Nanobody design against a universal stress protein from Liolophura japonica

The target is the universal stress protein in QAH/OAS sulfhydrylase 3'region-like, from Liolophura japonica, possibly a single domain of it.

Target sequence: MAGQPTSGRTILVAIDGSQNSDNAFTWVLGNIFREGDNVVCVHSAEYKISSGFSDAVAISNMMKEEQERVGNLIAKYAQALKQNGVKGKSIKMEGMKAGEAIVQAAKDESAQIIVTGTRGLGTIRRTIIGSVSDYVVHHATCPVIIYRE

Starting nanobody, numbered sequentially: QVQLQESGGGLVMTGGSLRLSCAVSGRTSSILMTAWFRQAPGKEREFVSGMFWRTEDTYSADSVKDRFTISRDKTKNTVYLQMNSLKPEDTAVYYCAAQRVSVKPSSVGPEEFKYWGQGTQVTVSS

Predicted starting complex, target first:
Amino acid sequence: MAGQPTSGRTILVAIDGSQNSDNAFTWVLGNIFREGDNVVCVHSAEYKISSGFSDAVAISNMMKEEQERVGNLIAKYAQALKQNGVKGKSIKMEGMKAGEAIVQAAKDESAQIIVTGTRGLGTIRRTIIGSVSDYVVHHATCPVIIYRE
Amino acid sequence: QVQLQESGGGLVMTGGSLRLSCAVSGRTSSILMTAWFRQAPGKEREFVSGMFWRTEDTYSADSVKDRFTISRDKTKNTVYLQMNSLKPEDTAVYYCAAQRVSVKPSSVGPEEFKYWGQGTQVTVSS
């Protein structure tokens, strides 16, 4: 087998459109990133049909709005990588729970570091690990950074 | 966390040249863009020229784009402003500034720049 590449690492960053995930991304660039690193931003897309929707037009509109939101988020981070001069890409994962999606994306991309945030806390300031982050920590095969503001 | 220190200002005759230097230190991985601003007496700070830190893409204000060139020495973490064909209206305090990495589109308003040097005086005499 040919020798190992001499370039940097692949860092996987979970994104969800929140200010917390935006801050996690910029924190990675300022504190973790090294020249030659590859940054992959991943969003777990979930297209649920609400139990309160009963007609096909309403369901179709909800799915279209969610697809547009996800597309805009993916594009936002693709542009952010380009603007910051950072090698990488922005991808979506579908058809699985968020923790599973993050772990699978890390395997697919051969990530050497996973960065994920805490669950949105609202008024509960002391809770630092949510169910998604907990899943990732238990199932990842590489170091995990849990970003907390 | 990012410190900027300008040098190289001084007195120069109309038509002359001057090179300003900005030593950049601290956590440079957090820098999106460095830029030069200037402030003449009684005027607002105005953008002169900027350079994206990693890509080194540049652009300059229309009033100086044919005369001023921004550049960088990566080995010394130093940003330069080469000013040629200087005019009396170029007289100002010149500031080096830096903008942090961001997910939002960049812009060159002074409010977008978190880090500032102390400034260096450039005086262009007739």
């Amino acid at each position: 087998m040919a020798g190992q590449p001499t370039s940097g690492r692949t860092i996987l960053v979970a994104i969800d459109g929140s200010q917390n995930s935006d801050n996690a991304f910029t924190w990675v660039l300022g504190n973790i990133f090294r020249e030659g690193d590859n940054v992959v931003c991943v969003h777990s897309a979930e297209y649920k049909i609400s139990s309160g929707f009963s007609d096909a037009v309403a369901i179709s509109n909800m799915m279209k709005e969610e697809q547009e939101r996800v597309g805009n988020l993916i594009a936002k981070y693709a542009q952010a990588l380009k603007q910051n001069g950072v090698k990488g890409k922005s991808i979506k994962m579908e058809g699985m729970k968020a923790g599973e999606a993050i772990v699978q994306a890390a395997k697919d991309e051969s990530a050497q570091i996973i960065v994920t945030g805490t669950r949105g806390l609202g008024t509960i300031r002391r809770t630092i690990i949510g169910s998604v982050s907990d899943y990732v920590v238990h199932h990842a095969t590489c170091p995990v950074i849990i970003y907390r503001e | 966390q990012v410190q900027l220190q300008e040098s190289g200002g001084g007195l120069v005759m109309t038509g002359g040249s001057l090179r300003l230097s900005c030593a950049v230190s601290g956590r440079t991985s957090s820098i999106l863009m460095t830029a030069w601003f200037r402030q003449a007496p009684g005027k607002e700070r105005e953008f002169v020229s900027g350079m994206f830190w990693r890509t080194e893409d540049t652009y300059s204000a229309d009033s100086v784009k044919d005369r001023f060139t921004i550049s960088r020495d990566k080995t010394k973490n130093t940003v330069y402003l080469q000013m040629n064909s200087l005019k009396p209206e170029d007289t100002a305090v010149y500031y080096c500034a830096a903008q942090r990495v961001s997910v939002k589109p960049s812009s060159v308003g002074p409010e977008e720049f978190k880090y500032w040097g102390q400034g260096t005086q450039v005086t262009v005499s007739s």

All structures and binding effects described here are computed predictions, and none has been measured.

The first candidate is S102->V in the nanobody's CDR3, where the serine's backbone hydrogen-bonds to target N84. The replacement is predicted to be very harmful and is dropped. The model can no longer place the nanobody reliably. Valine keeps the backbone groups, so the trouble may be the loss of a hydroxyl that helps shape the loop.

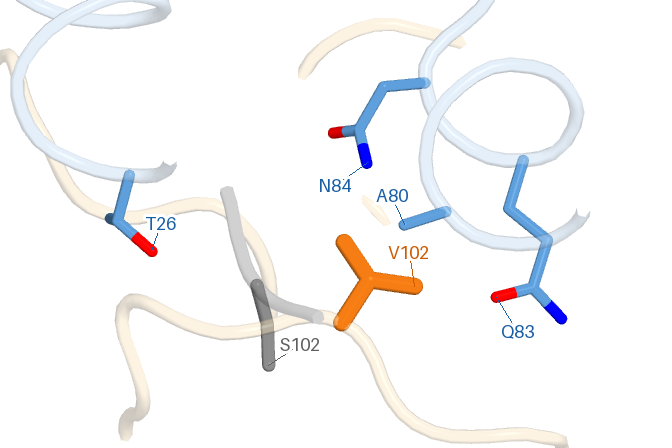
S102->V is shown with target T26, A80, Q83 and N84, with the old side chain gray, the new one orange and the target's residues blue. Only one of the repeated predictions is pictured each time, with dashes for its possible hydrogen bonds; the text follows the consensus of the predictions, so the two can differ.

Next comes S30->V + L32->I + T55->N. In CDR1, S30 grazes target G30 and L32 rests against target Q83 and N84, while T55 in CDR2 lies at the edge of target K82 and G85. This candidate scores far below the starting design, and its binding position is uncertain. L32 has the most contact to lose, but the replacements cannot be judged separately.

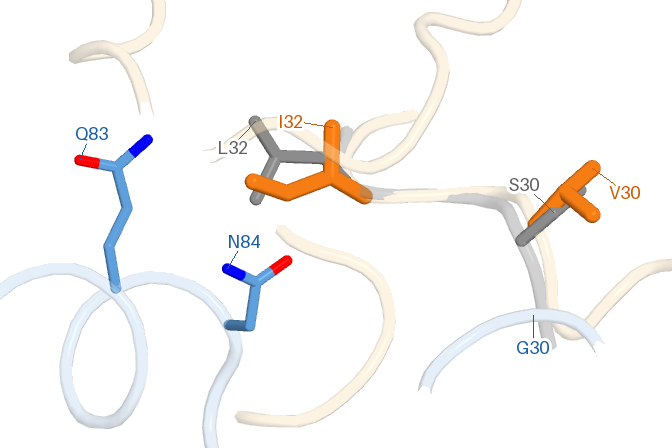
L32->I and S30->V are shown with target G30, Q83 and N84.

R54->Q + S102->T + S106->N spans two loops. R54 in CDR2 lies against target F33 and G85 and forms a salt bridge with target E35. In CDR3, the backbones of S102 and S106 bond to target N84 and Q83, respectively. The combination is computed to be strongly unfavorable, leaving no dependable model of the complex. Glutamine lacks arginine's charge and reach, a plausible cost, though the other replacements may contribute.

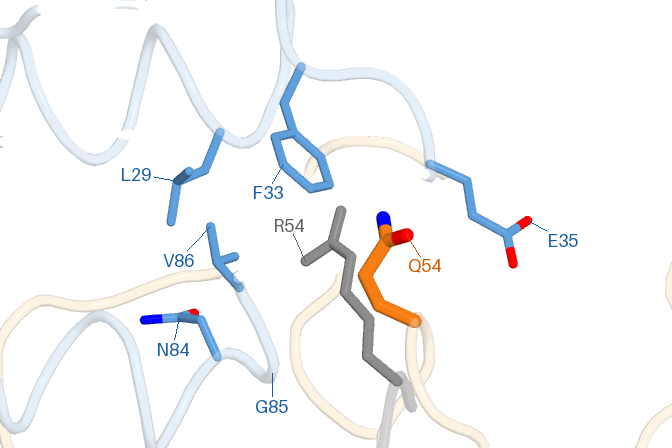
R54->Q is shown with target L29, F33, E35, N84, G85 and V86.

L32->M alters only the CDR1 leucine that meets target Q83 and N84. It comes out far behind the starting design in the prediction, again without a trustworthy placement. Methionine is also hydrophobic, which suggests that leucine's branched, less flexible shape matters here.

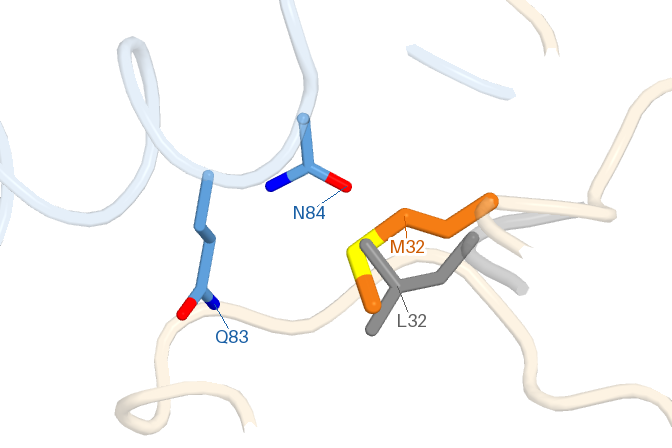
L32->M is shown with target Q83 and N84.

In R27->L + S30->N + P105->A, the CDR1 arginine starts with a hydrogen bond to target N31, while S30 and P105 only brush target G30 and Q83, respectively. The candidate is predicted to destabilize the complex and is set aside. L27 merely skims target G30 and N31, and the other two positions remain marginal. The lost hydrogen bond is a likely cost, although it is not tested alone.

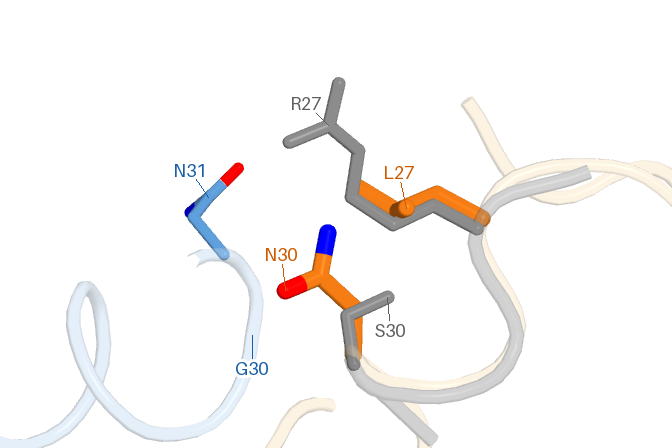
R27->L and S30->N are shown with target G30 and N31.

S106->P replaces a CDR3 serine whose backbone bonds to target Q83. It scores below the starting design. Proline sits against Q83 without the hydrogen bond, and nanobody L32 loses its own contact with Q83. Proline has no backbone NH to donate and restricts the loop, either of which could explain the result.

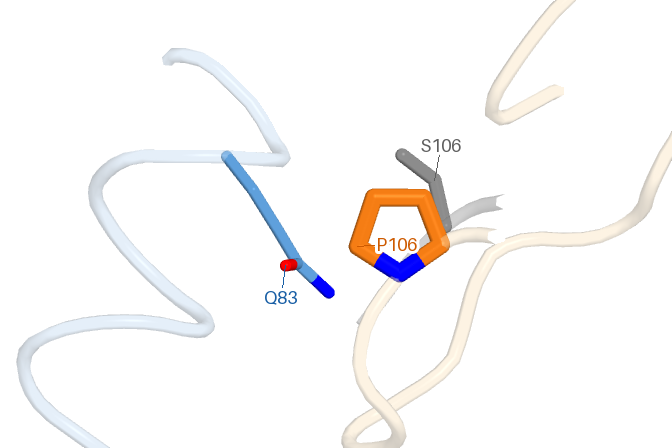
S106->P is shown with target Q83.

With S29->L, the residue being changed is a CDR1 serine that hydrogen-bonds to the backbone of target G30. The replacement is computed to be unfavorable. Leucine leans on G30 but its side chain cannot hydrogen-bond, and nanobody V101 loses contact with target L29. Exposed target backbone probably suits a polar partner at this spot.

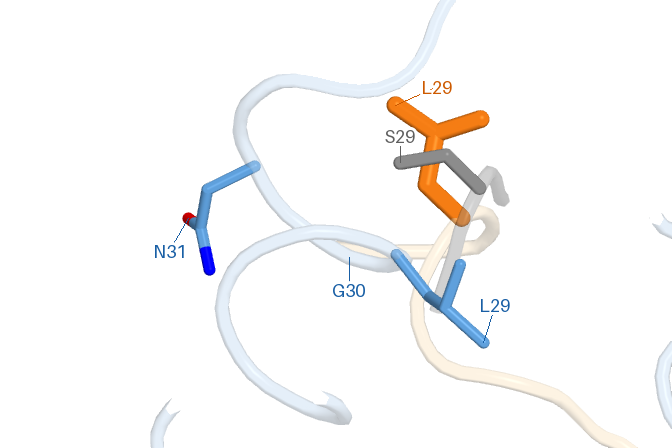
S29->L is shown with target L29, G30 and N31.

V103->Y changes the CDR3 valine nestled among target D22, F25, K76, Y77 and A80, all in helices. The prediction puts this candidate far behind, with no reliable binding geometry, so the starting design stays. Tyrosine is probably too large for the space these helices leave.

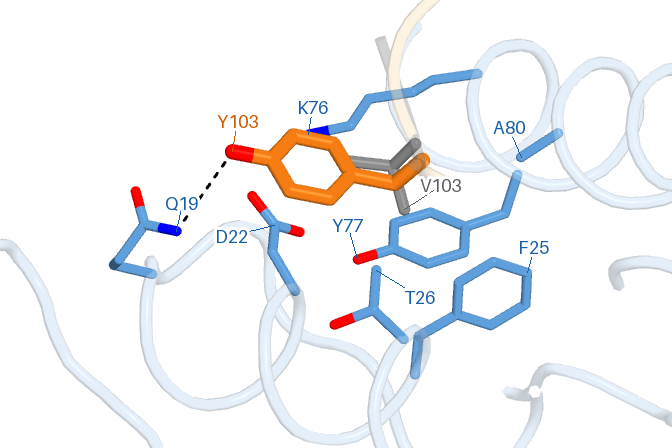
V103->Y is shown with target Q19, D22, F25, T26, K76, Y77 and A80.

S106->A returns to the serine whose backbone bonds to target Q83. It is predicted to be helpful and becomes the best design so far. Alanine keeps the bond, so the hydroxyl appears dispensable. Unlike proline, alanine retains a backbone NH, and it may favor the local loop shape, but no new contact explains the gain.

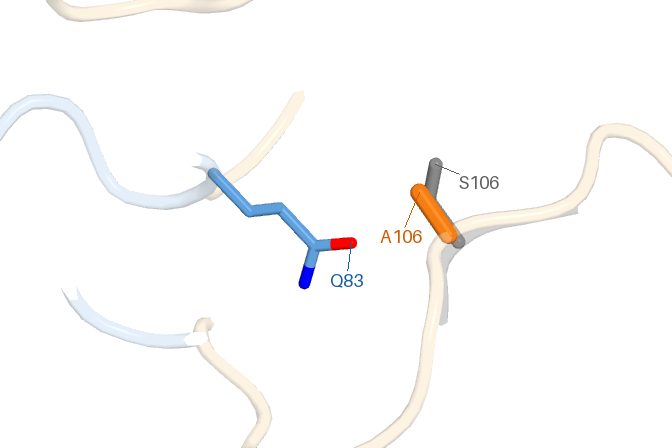
S106->A is shown with target Q83.

On that design, S102->T is tried alone, at the serine with a backbone bond to target N84. It is predicted to be harmless, scoring about level, and is not adopted. The backbone bond shifts to target Q83, while nanobody F52 gains contact with Q83 and R54 with N84. Threonine is branched like valine but keeps a hydroxyl, which supports the idea that the hydroxyl matters.

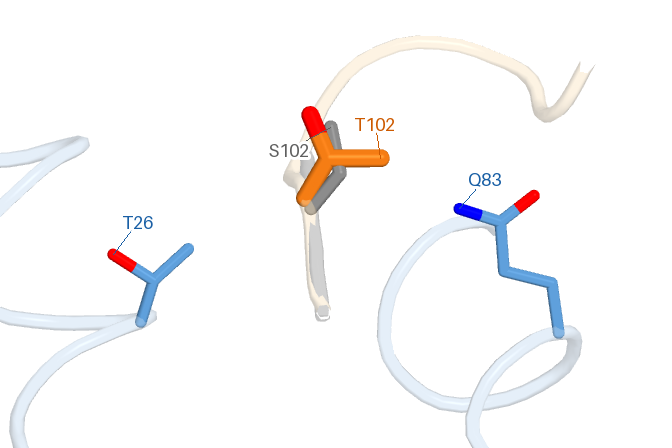
S102->T is shown with target T26 and Q83.

S29->N revisits the CDR1 serine, which here touches target G30 and bonds to its backbone. The replacement is predicted to stabilize the complex and joins A106 in the best design so far. Asparagine stays against G30 and bonds instead to the backbone of target F33, while nanobody R54 gains contact with target N84. The amide probably succeeds by offering more reach than serine along with the polarity that leucine lacks.

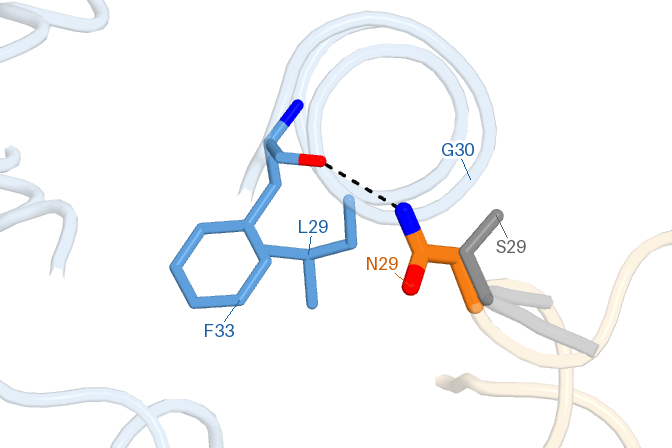
S29->N is shown with target L29, G30 and F33.

S102->D + K104->T + P105->I rewrites part of CDR3. At this stage the backbone of S102 bonds to target Q83 and N84, that of K104 bonds to Q83, and P105 lightly touches Q83. The candidate scores far below the best design so far, and the model cannot settle on a complex. A new negative charge, a lost positive one or the removal of proline could each disturb the loop that presents these backbone groups.

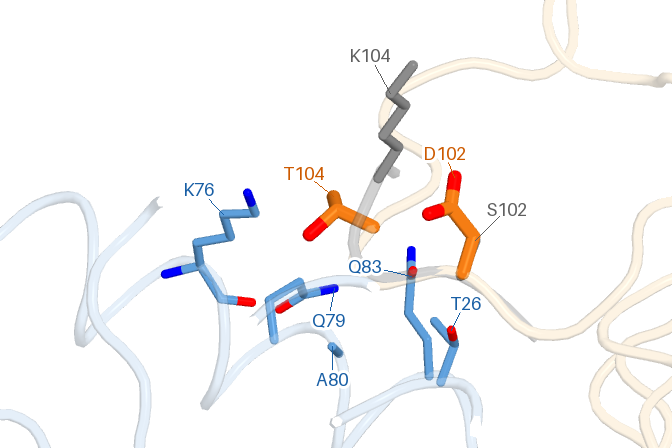
S102->D and K104->T are shown with target T26, K76, Q79, A80 and Q83.

R27->N + F52->Y + S102->T makes a replacement in each CDR. R27 bonds to target N31, F52 grazes target Q83, and the S102 backbone bonds to Q83 and N84. Together they come out ahead in the prediction, and all three are carried forward. N27 bonds to the backbone of target G30, Y52 remains peripheral, and T102 keeps the backbone bond to N84. The new bond from N27 is a plausible source of the gain, since threonine alone was neutral earlier, but neither N27 nor Y52 is tested by itself.

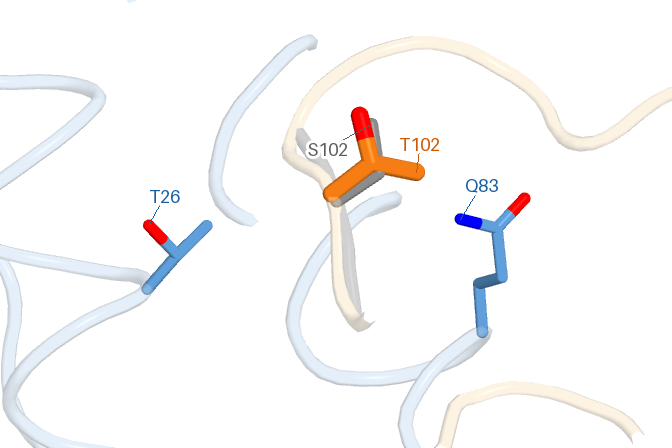
S102->T is shown with target T26 and Q83.

V101->Y enlarges the CDR3 valine that sits against target T26, L29 and N84. It is predicted to be very harmful and is not kept. Tyrosine retains those contacts and reaches target G30, and nanobody R54 regains a salt bridge with target E35. However, N27 and N29 lose their bonds to the target backbone, and N29 leaves G30. The ring seems to crowd CDR1 away from the surface.

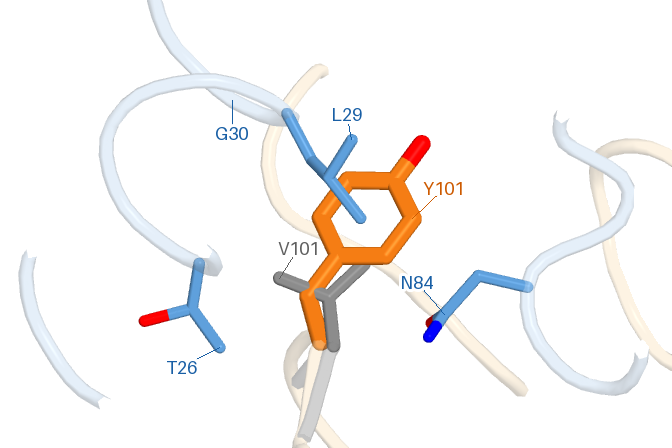
V101->Y is shown with target T26, L29, G30 and N84.

V101->R puts a long, charged side chain in place of the same valine beside target T26, L29 and N84. It is computed to be strongly unfavorable against the best design so far. Arginine touches L29 and hydrogen-bonds to N84 but loses T26, while nanobody R54 gains the E35 salt bridge and a bond to the backbone of target G85. As with tyrosine, N27 and N29 lose their hydrogen bonds, suggesting that a large residue here costs more in CDR1 than it earns elsewhere.

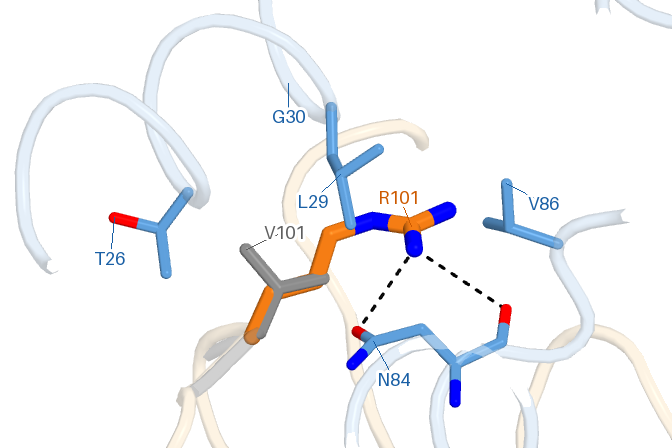
V101->R is shown with target T26, L29, G30, N84 and V86.

The best design overall carries R27->N + S29->N + F52->Y + S102->T + S106->A. It scores far above the start, and its interface is predicted with confidence.

Final nanobody: QVQLQESGGGLVMTGGSLRLSCAVSGNTNSILMTAWFRQAPGKEREFVSGMYWRTEDTYSADSVKDRFTISRDKTKNTVYLQMNSLKPEDTAVYYCAAQRVTVKPASVGPEEFKYWGQGTQVTVSS

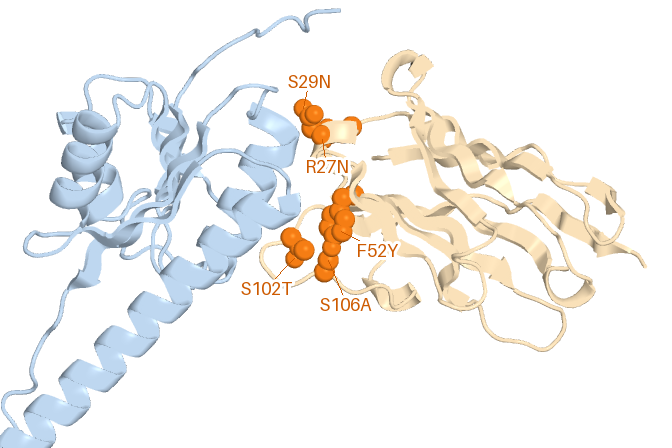
The whole final complex is shown with the target pale blue, the nanobody pale orange and the side chains that differ from the start as orange spheres.

For this target, the predictions favor a CDR3 that sets compact hydrophobic side chains against the helices: nanobody V101 at target T26, L29 and N84, and V103 among target D22, F25, K76, Y77 and A80. The backbone at nanobody positions 102, 104 and 106 bonds to target N84 and Q83, with serine or threonine preferred at 102 and alanine at 106. In CDR1, they favor leucine at 32 against target Q83 and N84, and polar side chains that reach the target backbone, with N29 bonding to F33 and, less certainly as a benefit, N27 to G30. Nanobody R54 covers target F33 and G85 and is reasonable to keep, though it is never changed alone and its salt bridge is absent from the final model. The predictions argue against bulky residues at 101 and 103, valine at 102, proline at 106, leucine at 29 and methionine at 32, and against added contacts that cost CDR1 its hydrogen bonds.